# Fitting a nanobody to a restriction endonuclease subunit

How can a small protein grip a surface where acidic side chains, exposed backbone and nonpolar groups lie close together? Each polar group it covers gives up water and needs a new partner, while nonpolar groups reward only a close fit. This is the problem posed by our target, restriction endonuclease subunit S from Corynebacterium, of which the sequence may represent one domain.

Target: MPVVDSSIWQEFVIGDLFEVKTSRTYAVRELEEITVGDEETINYVVRTKFNNGIKYRVHNTNELVVCPAGTISFGAENSVFFYQDEDYVVGRDVAYVDTQHLSRKVCLFLTAVLNTLTNRYSYD

Starting binder, a nanobody (VHH) of 119 residues: QVQLVESGGGLVQAGGTLKLSCAASGSILSLNRMAWYRQAPGKQRELVASINSRGSTQYADSVKGRFTISKDNAENTLYLRMNSLKPEDTAVYYCKARYWYDRYTVVYWGQGTQVTVSS

Predicted starting complex, target first:
Amino acid sequence: MPVVDSSIWQEFVIGDLFEVKTSRTYAVRELEEITVGDEETINYVVRTKFNNGIKYRVHNTNELVVCPAGTISFGAENSVFFYQDEDYVVGRDVAYVDTQHLSRKVCLFLTAVLNTLTNRYSYD
Amino acid sequence: QVQLVESGGGLVQAGGTLKLSCAASGSILSLNRMAWYRQAPGKQRELVASINSRGSTQYADSVKGRFTISKDNAENTLYLRMNSLKPEDTAVYYCKARYWYDRYTVVYWGQGTQVTVSS
Repeated sequence: MPVVDSSIWQEFVIGDLFEVKTSRTYAVRELEEITVGDEETINYVVRTKFNNGIKYRVHNTNELVVCPAGTISFGAENSVFFYQDEDYVVGRDVAYVDTQHLSRKVCLFLTAVLNTLTNRYSYD
Repeated sequence: QVQLVESGGGLVQAGGTLKLSCAASGSILSLNRMAWYRQAPGKQRELVASINSRGSTQYADSVKGRFTISKDNAENTLYLRMNSLKPEDTAVYYCKARYWYDRYTVVYWGQGTQVTVSS
């Protein structure tokens, strides 16, 4: 029986306002950077603030546990939020906000809001 | 359990067009990624095209501009429209579906459909 517990939503702080999920994380040596186009590929998202969080593309082997497209990734330590238009695998300390049922436009707006709030909160 | 059934293969002249279909059945219709692969005689199975749940696509270099992958979520069907077919496209074409939970991934393959392109 699916149950939405509305009492949880009323007590969130800013950092807990959204459903945050984690996934299996991968170190660079567990992955193979793509060099030829004969295999399915996937983005490798890490803690960088550049390139939408993407380090490079890797072979998307059948064993990889992926984060779904349409979610917002962020590094746990430096909360820089990125909307991920494609599915991805994550490096150490990367989590995501589960926004799969929201439109792309809403996700982009939310991403901007999240980044603004984290910067502004640090000055108060 | 998910079953994948390909159809639409056949014999076609070079320069021709085919549309492959892959009907998915079973309990896993919110598939996260689907793909077409092909295997020519004496060669390894290779990626042709893939599409994720948001419609983002990848194509092998050898088919870019000629092939289009698409899906119909309401009918649980994956398509491959193949234009400007060449003899080199002759292969068995396989449908692949990948479904993942937070910690687990499951892969399903179809039985394949033969495409033969004559000169």

All structures and binding outcomes here are computer predictions, and none is measured. Numbering runs sequentially along each chain, without an antibody scheme. Every change is made in the binder and compared with the parent, the best design so far.

## The binder's CDR loops

We begin with R54H+S56K+K96L, which alters CDR2 and CDR3. The starting design has no reliable placement on the target, so the old residues have no known partners. Against the parent, this variant loses on predicted binding. Its placement is also uncertain, leaving no contacts to explain the result.

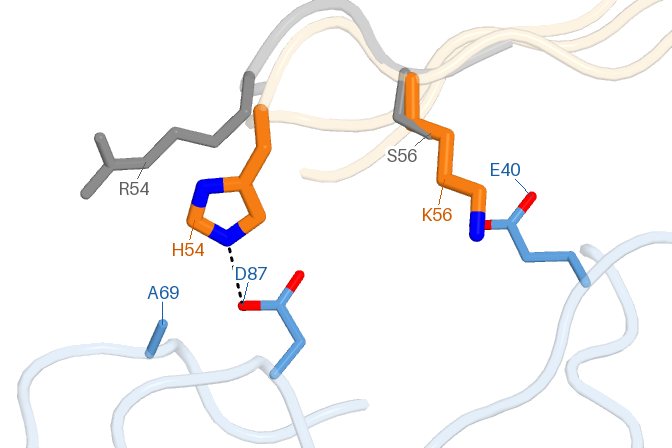
R54H and S56K near target E40, A69 and D87, with the old binder laid onto the new pose; old side chains are gray, new ones orange and target residues blue. In every panel, a dashed line is a polar contact in that particular model; a bond that most other predictions lack is treated as absent in the text.

R33F+S50T+R98Y changes a residue in each CDR, again with no established contacts. The predicted strength of binding shrinks. Aromatic rings replace arginines, but without a dependable pose we cannot say which change matters.

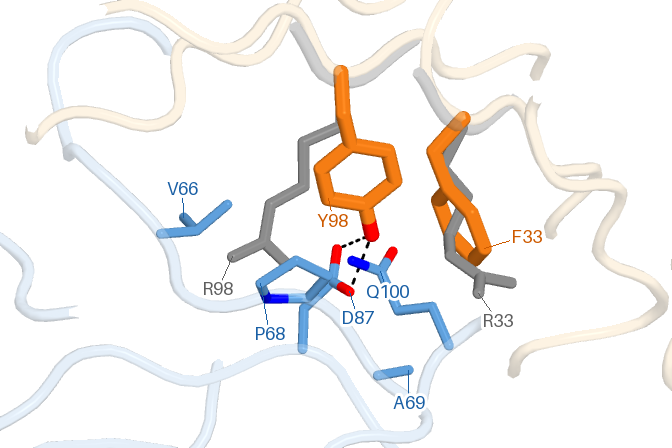
R98Y and R33F near target V66, P68, A69, D87 and Q100, with the old binder laid onto the new pose.

Q58E+V107F puts an acid in CDR2 and a ring in CDR3, at positions with no known partners yet. The variant is predicted to bind less avidly than the parent. It too fails to settle on the target, so the cause is unclear.

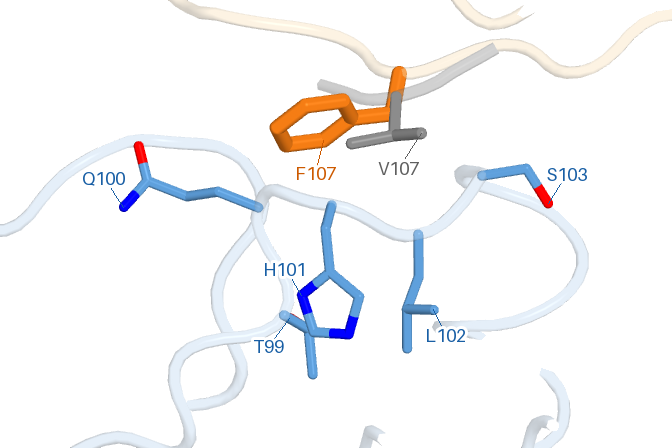
V107F near target T99, Q100, H101, L102 and S103, with the old binder laid onto the new pose.

Q58K gives the same glutamine a positive charge instead. In silico, affinity declines relative to the parent. The pose remains unresolved, and we keep the starting design.

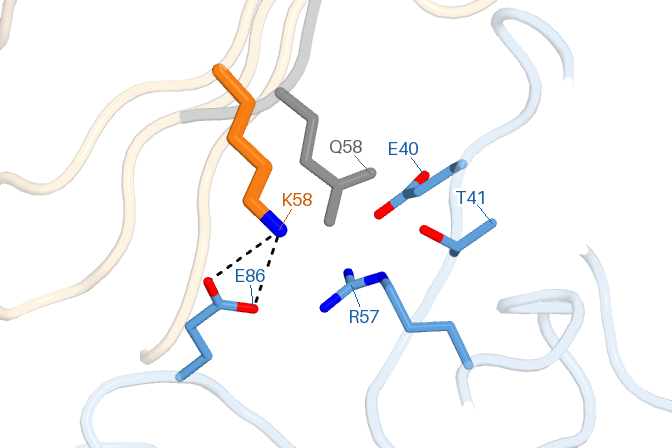
Q58K with target E40, T41, R57 and E86.

## The tip of CDR3 and its CDR1 neighbour

Y104D replaces a CDR3 tyrosine, whose contacts are unknown, with a small acid. The change is predicted to enhance affinity, and the variant becomes the parent. A pose now emerges, although D104 only grazes target V65. So faint a contact hardly explains the gain; the loop may simply sit better without the ring.

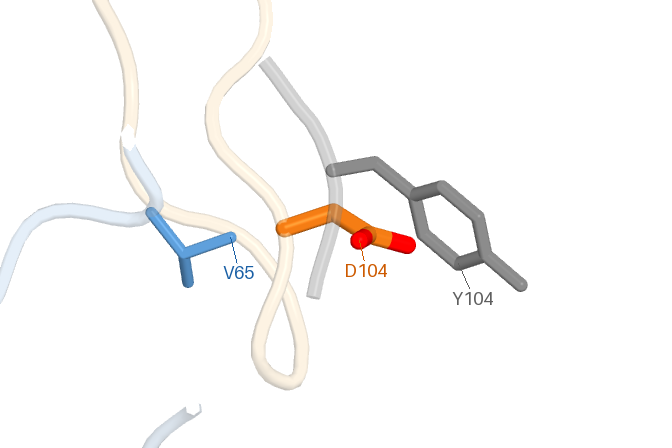
Y104D with target V65.

N32I+W100M+R103S comes next. In CDR1, N32 brushes target P68 and Q100. In CDR3, W100 lies against target V66 and P68 and hydrogen-bonds to the V66 backbone, while R103 rests on target T22 and hydrogen-bonds to it. Against the parent, the variant wins on modelled binding by a wide margin, and all three changes are carried forward.

Now I32 packs against target V66 and D87, M100 against P68, and binder S103 just reaches V65. Elsewhere, binder R54 settles onto target A69, and binder R98 meets target N62 and bonds to its backbone. Better nonpolar packing and a less bulky CDR3 may let the binder seat more closely, though no change can be credited alone.

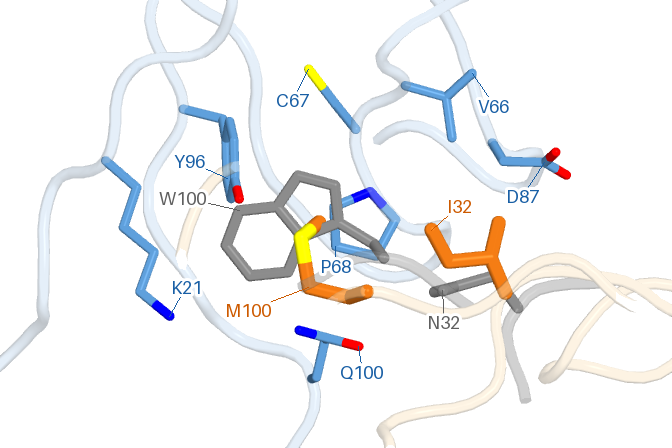
W100M and N32I with target K21, V66, C67, P68, D87, Y96 and Q100.

## The flanks of the loops

Consider I32A+K96H+V107L. Binder I32 covers target V66 and D87, K96 makes a salt bridge with target E40 and a hydrogen bond to N62, and V107 leans on that same N62. The predicted strength of binding shrinks sharply, and no reliable pose remains. Alanine offers less packing surface, histidine is shorter than lysine and mostly uncharged, and leucine differs from valine in shape. Any of these could contribute.

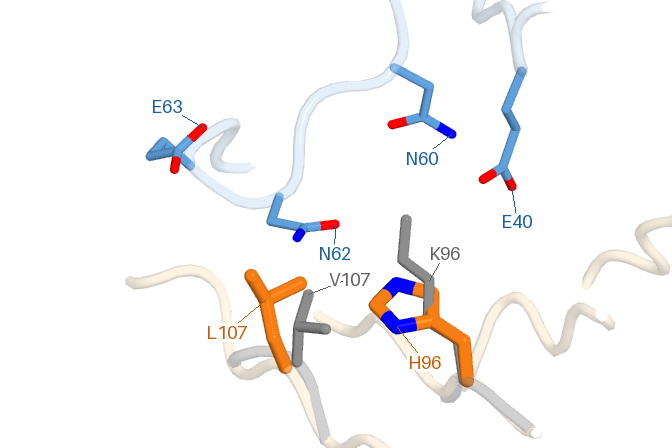
K96H and V107L near target E40, N60, N62 and E63, with the variant laid onto the parent's pose.

S56A+R98P alters a serine that skims target E86 and a well-connected arginine. Binder R98 hydrogen-bonds to target N60 and to the backbone of T61, N62 and L64, and it packs against N62 and V66. The variant is expected to bind far less avidly than the parent. Its placement becomes uncertain. Proline is the natural suspect, since it donates no hydrogen bonds and constrains the chain, but this pair does not isolate it.

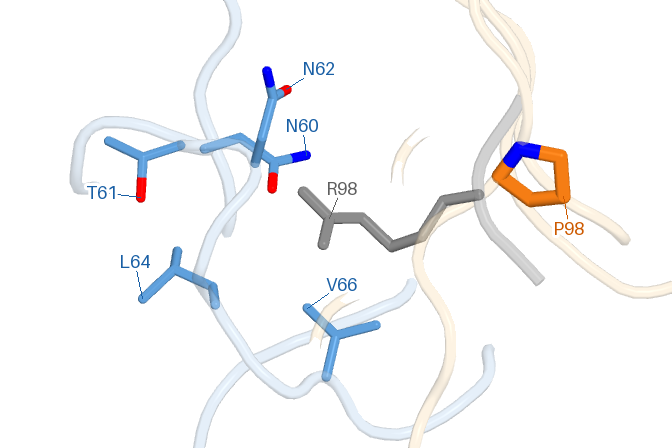
R98P near target N60, T61, N62, L64 and V66, with the variant laid onto the parent's pose.

N52Y enlarges a CDR2 residue that hydrogen-bonds to target D87. In silico, affinity declines steeply, and the binder again has no dependable position. The ring is probably too large for a place where a short amide reaches the acid.

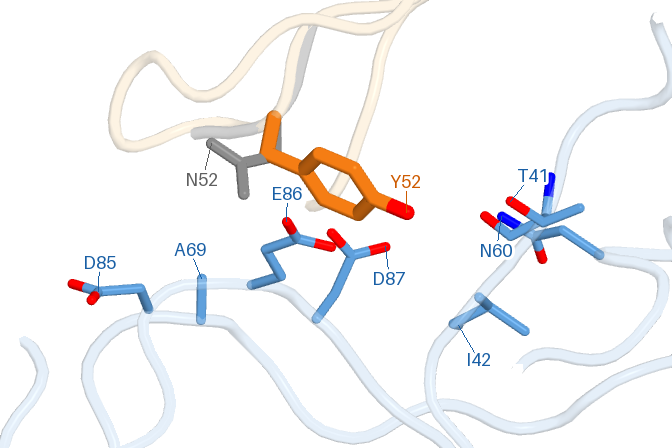
N52Y near target T41, I42, N60, A69, D85, E86 and D87, with the variant laid onto the parent's pose.

## Along the target loop from N60 to V66

In S56G+T105N, the CDR2 serine has only its light contact with target E86, while T105 in CDR3 packs against target V66 and bonds to the L64 backbone. The pair is predicted to enhance affinity and gives us a new parent.

G56 makes no lasting contact. N105 lies against both target V65 and V66 and bonds to the V66 backbone, while binder R98 gives up its contacts with N62. The amide may match this stretch of backbone better, though the flexibility of glycine could also help.

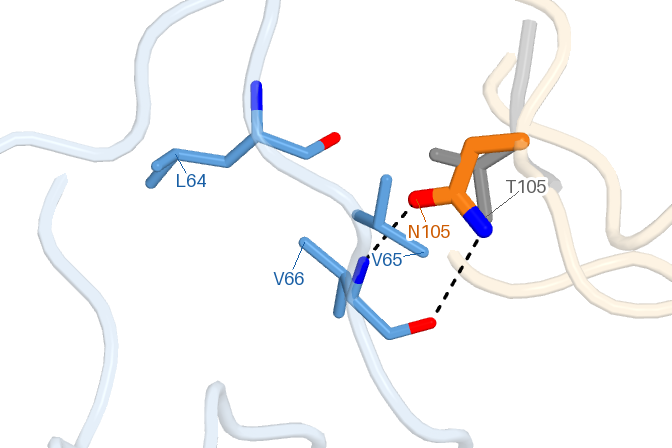
T105N with target L64, V65 and V66.

R98V changes only the arginine, which still bonds to target N60 and the backbone of T61 and L64, and rests on V66. Against the parent, the variant loses heavily on computed binding. Valine makes no stable contact. Hydrogen bonds also vanish from binder R54 to the target Q100 backbone, from Q58 to the E39 backbone and from K96 to N62, although Q58 gains one to T41. Arginine's reach and hydrogen-bond donors appear to hold the wider interface in place, which also fits the proline result.

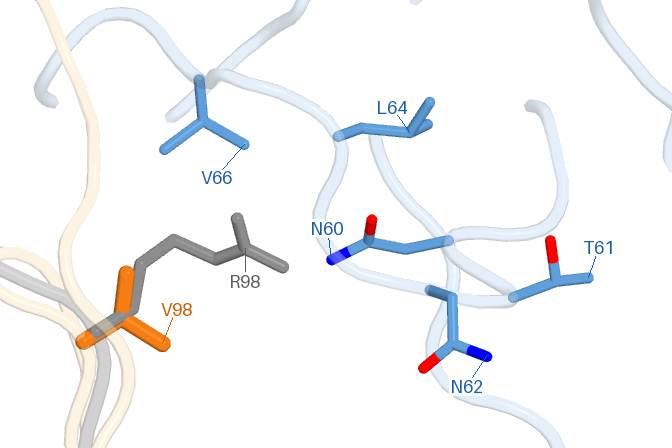
R98V with target N60, T61, N62, L64 and V66.

S103N alters a CDR3 serine that lightly touches target T22 and V65. The predicted strength of binding persists, and the parent stays. N103 merely brushes target K21 and V65, suggesting an edge position where either small, neutral polar residue serves.

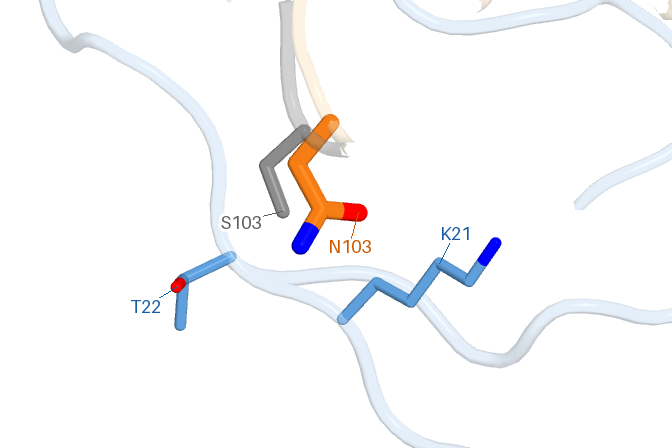
S103N with target K21 and T22.

## Around target E40

S50R places a long cation in CDR2, where serine just reaches target E40. The variant is predicted to bind much less avidly than the parent. R50 does form a salt bridge with target E86, but binder R98 loses its bond to N60, and V107 leaves N62. Making room for the arginine probably shifts the binder, at a cost the new ion pair cannot repay.

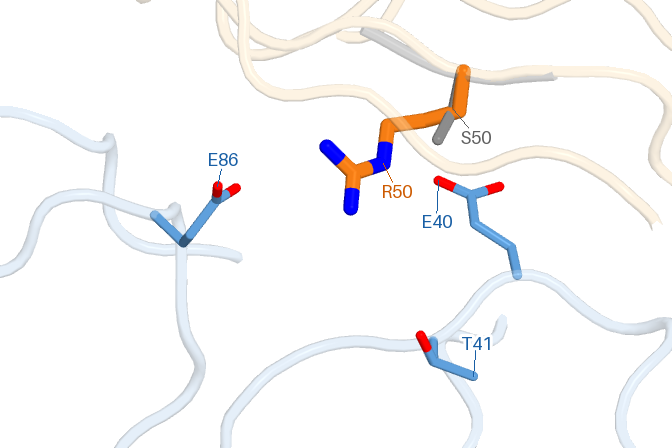
S50R with target E40, T41 and E86.

R33L+S103I+D104G touches two loops. In CDR1, R33 forms salt bridges with target E40 and D87. In CDR3, S103 grazes target T22 and V65, and D104 grazes V65. In silico, affinity falls far below the parent's. L33 hardly reaches E40, I103 and G104 make no lasting contacts, and binder R54 loses its bond to the target Q100 backbone. Leaving the acids without their arginine is the likeliest cause, although the CDR3 changes may add to it.

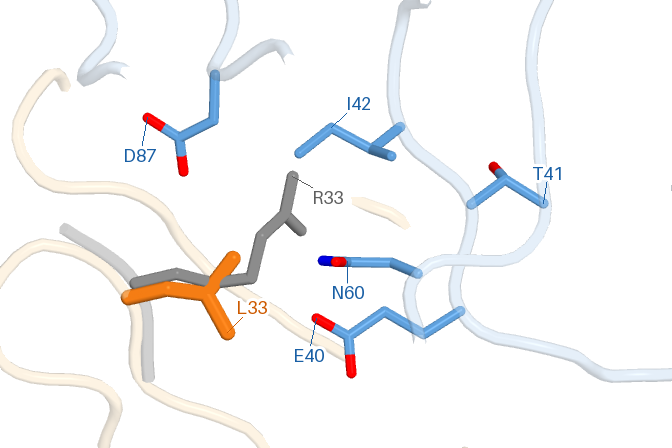
R33L with target E40, T41, I42, N60 and D87.

A35K lengthens a residue at the end of CDR1 that has no stable contact with the target. The change is predicted to reduce affinity greatly, and the pose becomes unreliable. Although lysine complements an acidic surface, there may be no room for it here.

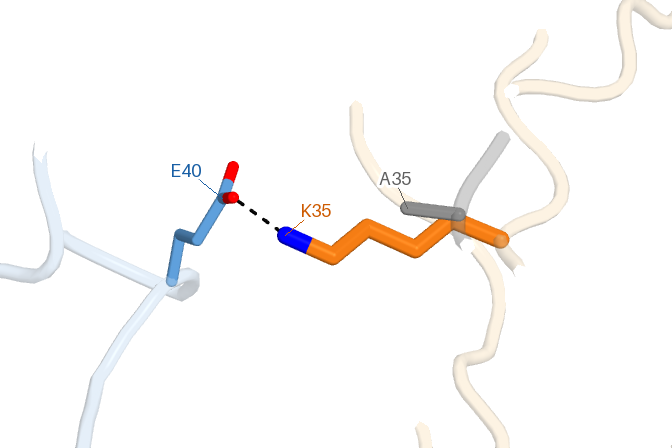
A35K with target E40.

A35S+S53I+S103D revisits that alanine, along with S53 in CDR2, which skims target A69, and binder S103, which skims T22 and V65. Against the parent, the variant loses badly on predicted binding. Yet S35 hydrogen-bonds to target E40, while I53 and D103 stay lightly against A69 and V65, respectively. Binder L47 gains packing with E39, Q58 with E40, and R54 bonds to Y83. These contacts do not explain the loss, and they caution us against treating added contacts as proof of a better fit.

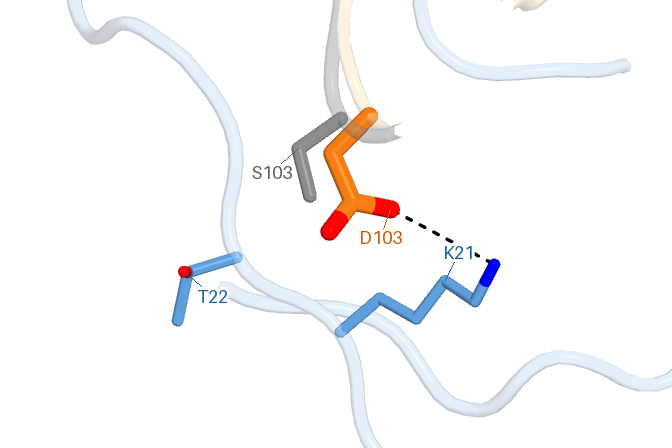
S103D with target K21 and T22.

## The interface as a whole

The best design carries N32I+S56G+W100M+R103S+Y104D+T105N. It has a confidently modelled interface and is predicted to bind far better than the start.

Its sequence: QVQLVESGGGLVQAGGTLKLSCAASGSILSLIRMAWYRQAPGKQRELVASINSRGGTQYADSVKGRFTISKDNAENTLYLRMNSLKPEDTAVYYCKARYMYDSDNVVYWGQGTQVTVSS

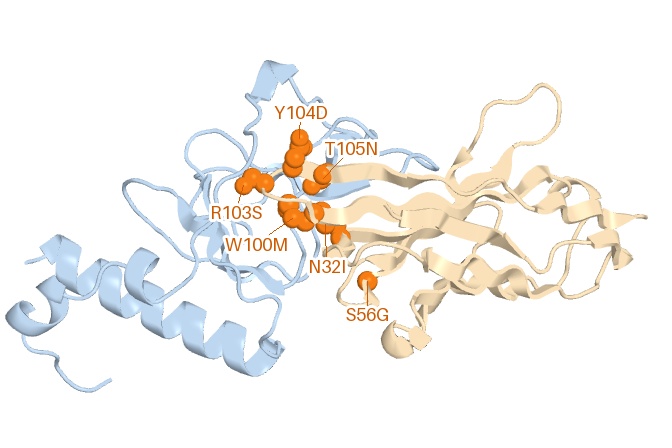
The final complex, with the target pale blue, the binder pale orange and side chains that differ from the start as orange spheres.

What does this target want from a binder? The predictions favor well-placed cations at its acids: binder R33 between target E40 and D87, and K96 beside E40. The framework supports them, with Y37 bonding to E40 and L47 packing against it. Binder A60 and D61 meet target D38, although D61 brings a like charge close.

The models also favor hydrogen-bond donors along exposed target backbone. Binder R98, whose importance is tested on its own, reaches T61 and L64 as well as the N60 side chain. Binder R54 addresses the backbone of target G70, Q100 and L102, Q58 that of E39 and T41, and N105 that of V66. Moderate nonpolar side chains complete the fit, with I32 on target V66 and V107 on N62.

The predictions favor keeping binder positions 35, 50 and 52 small, and position 103 tolerates serine or asparagine. They argue against stripping out the established cations, and against forcing in bulky side chains, even ones whose charge complements the target.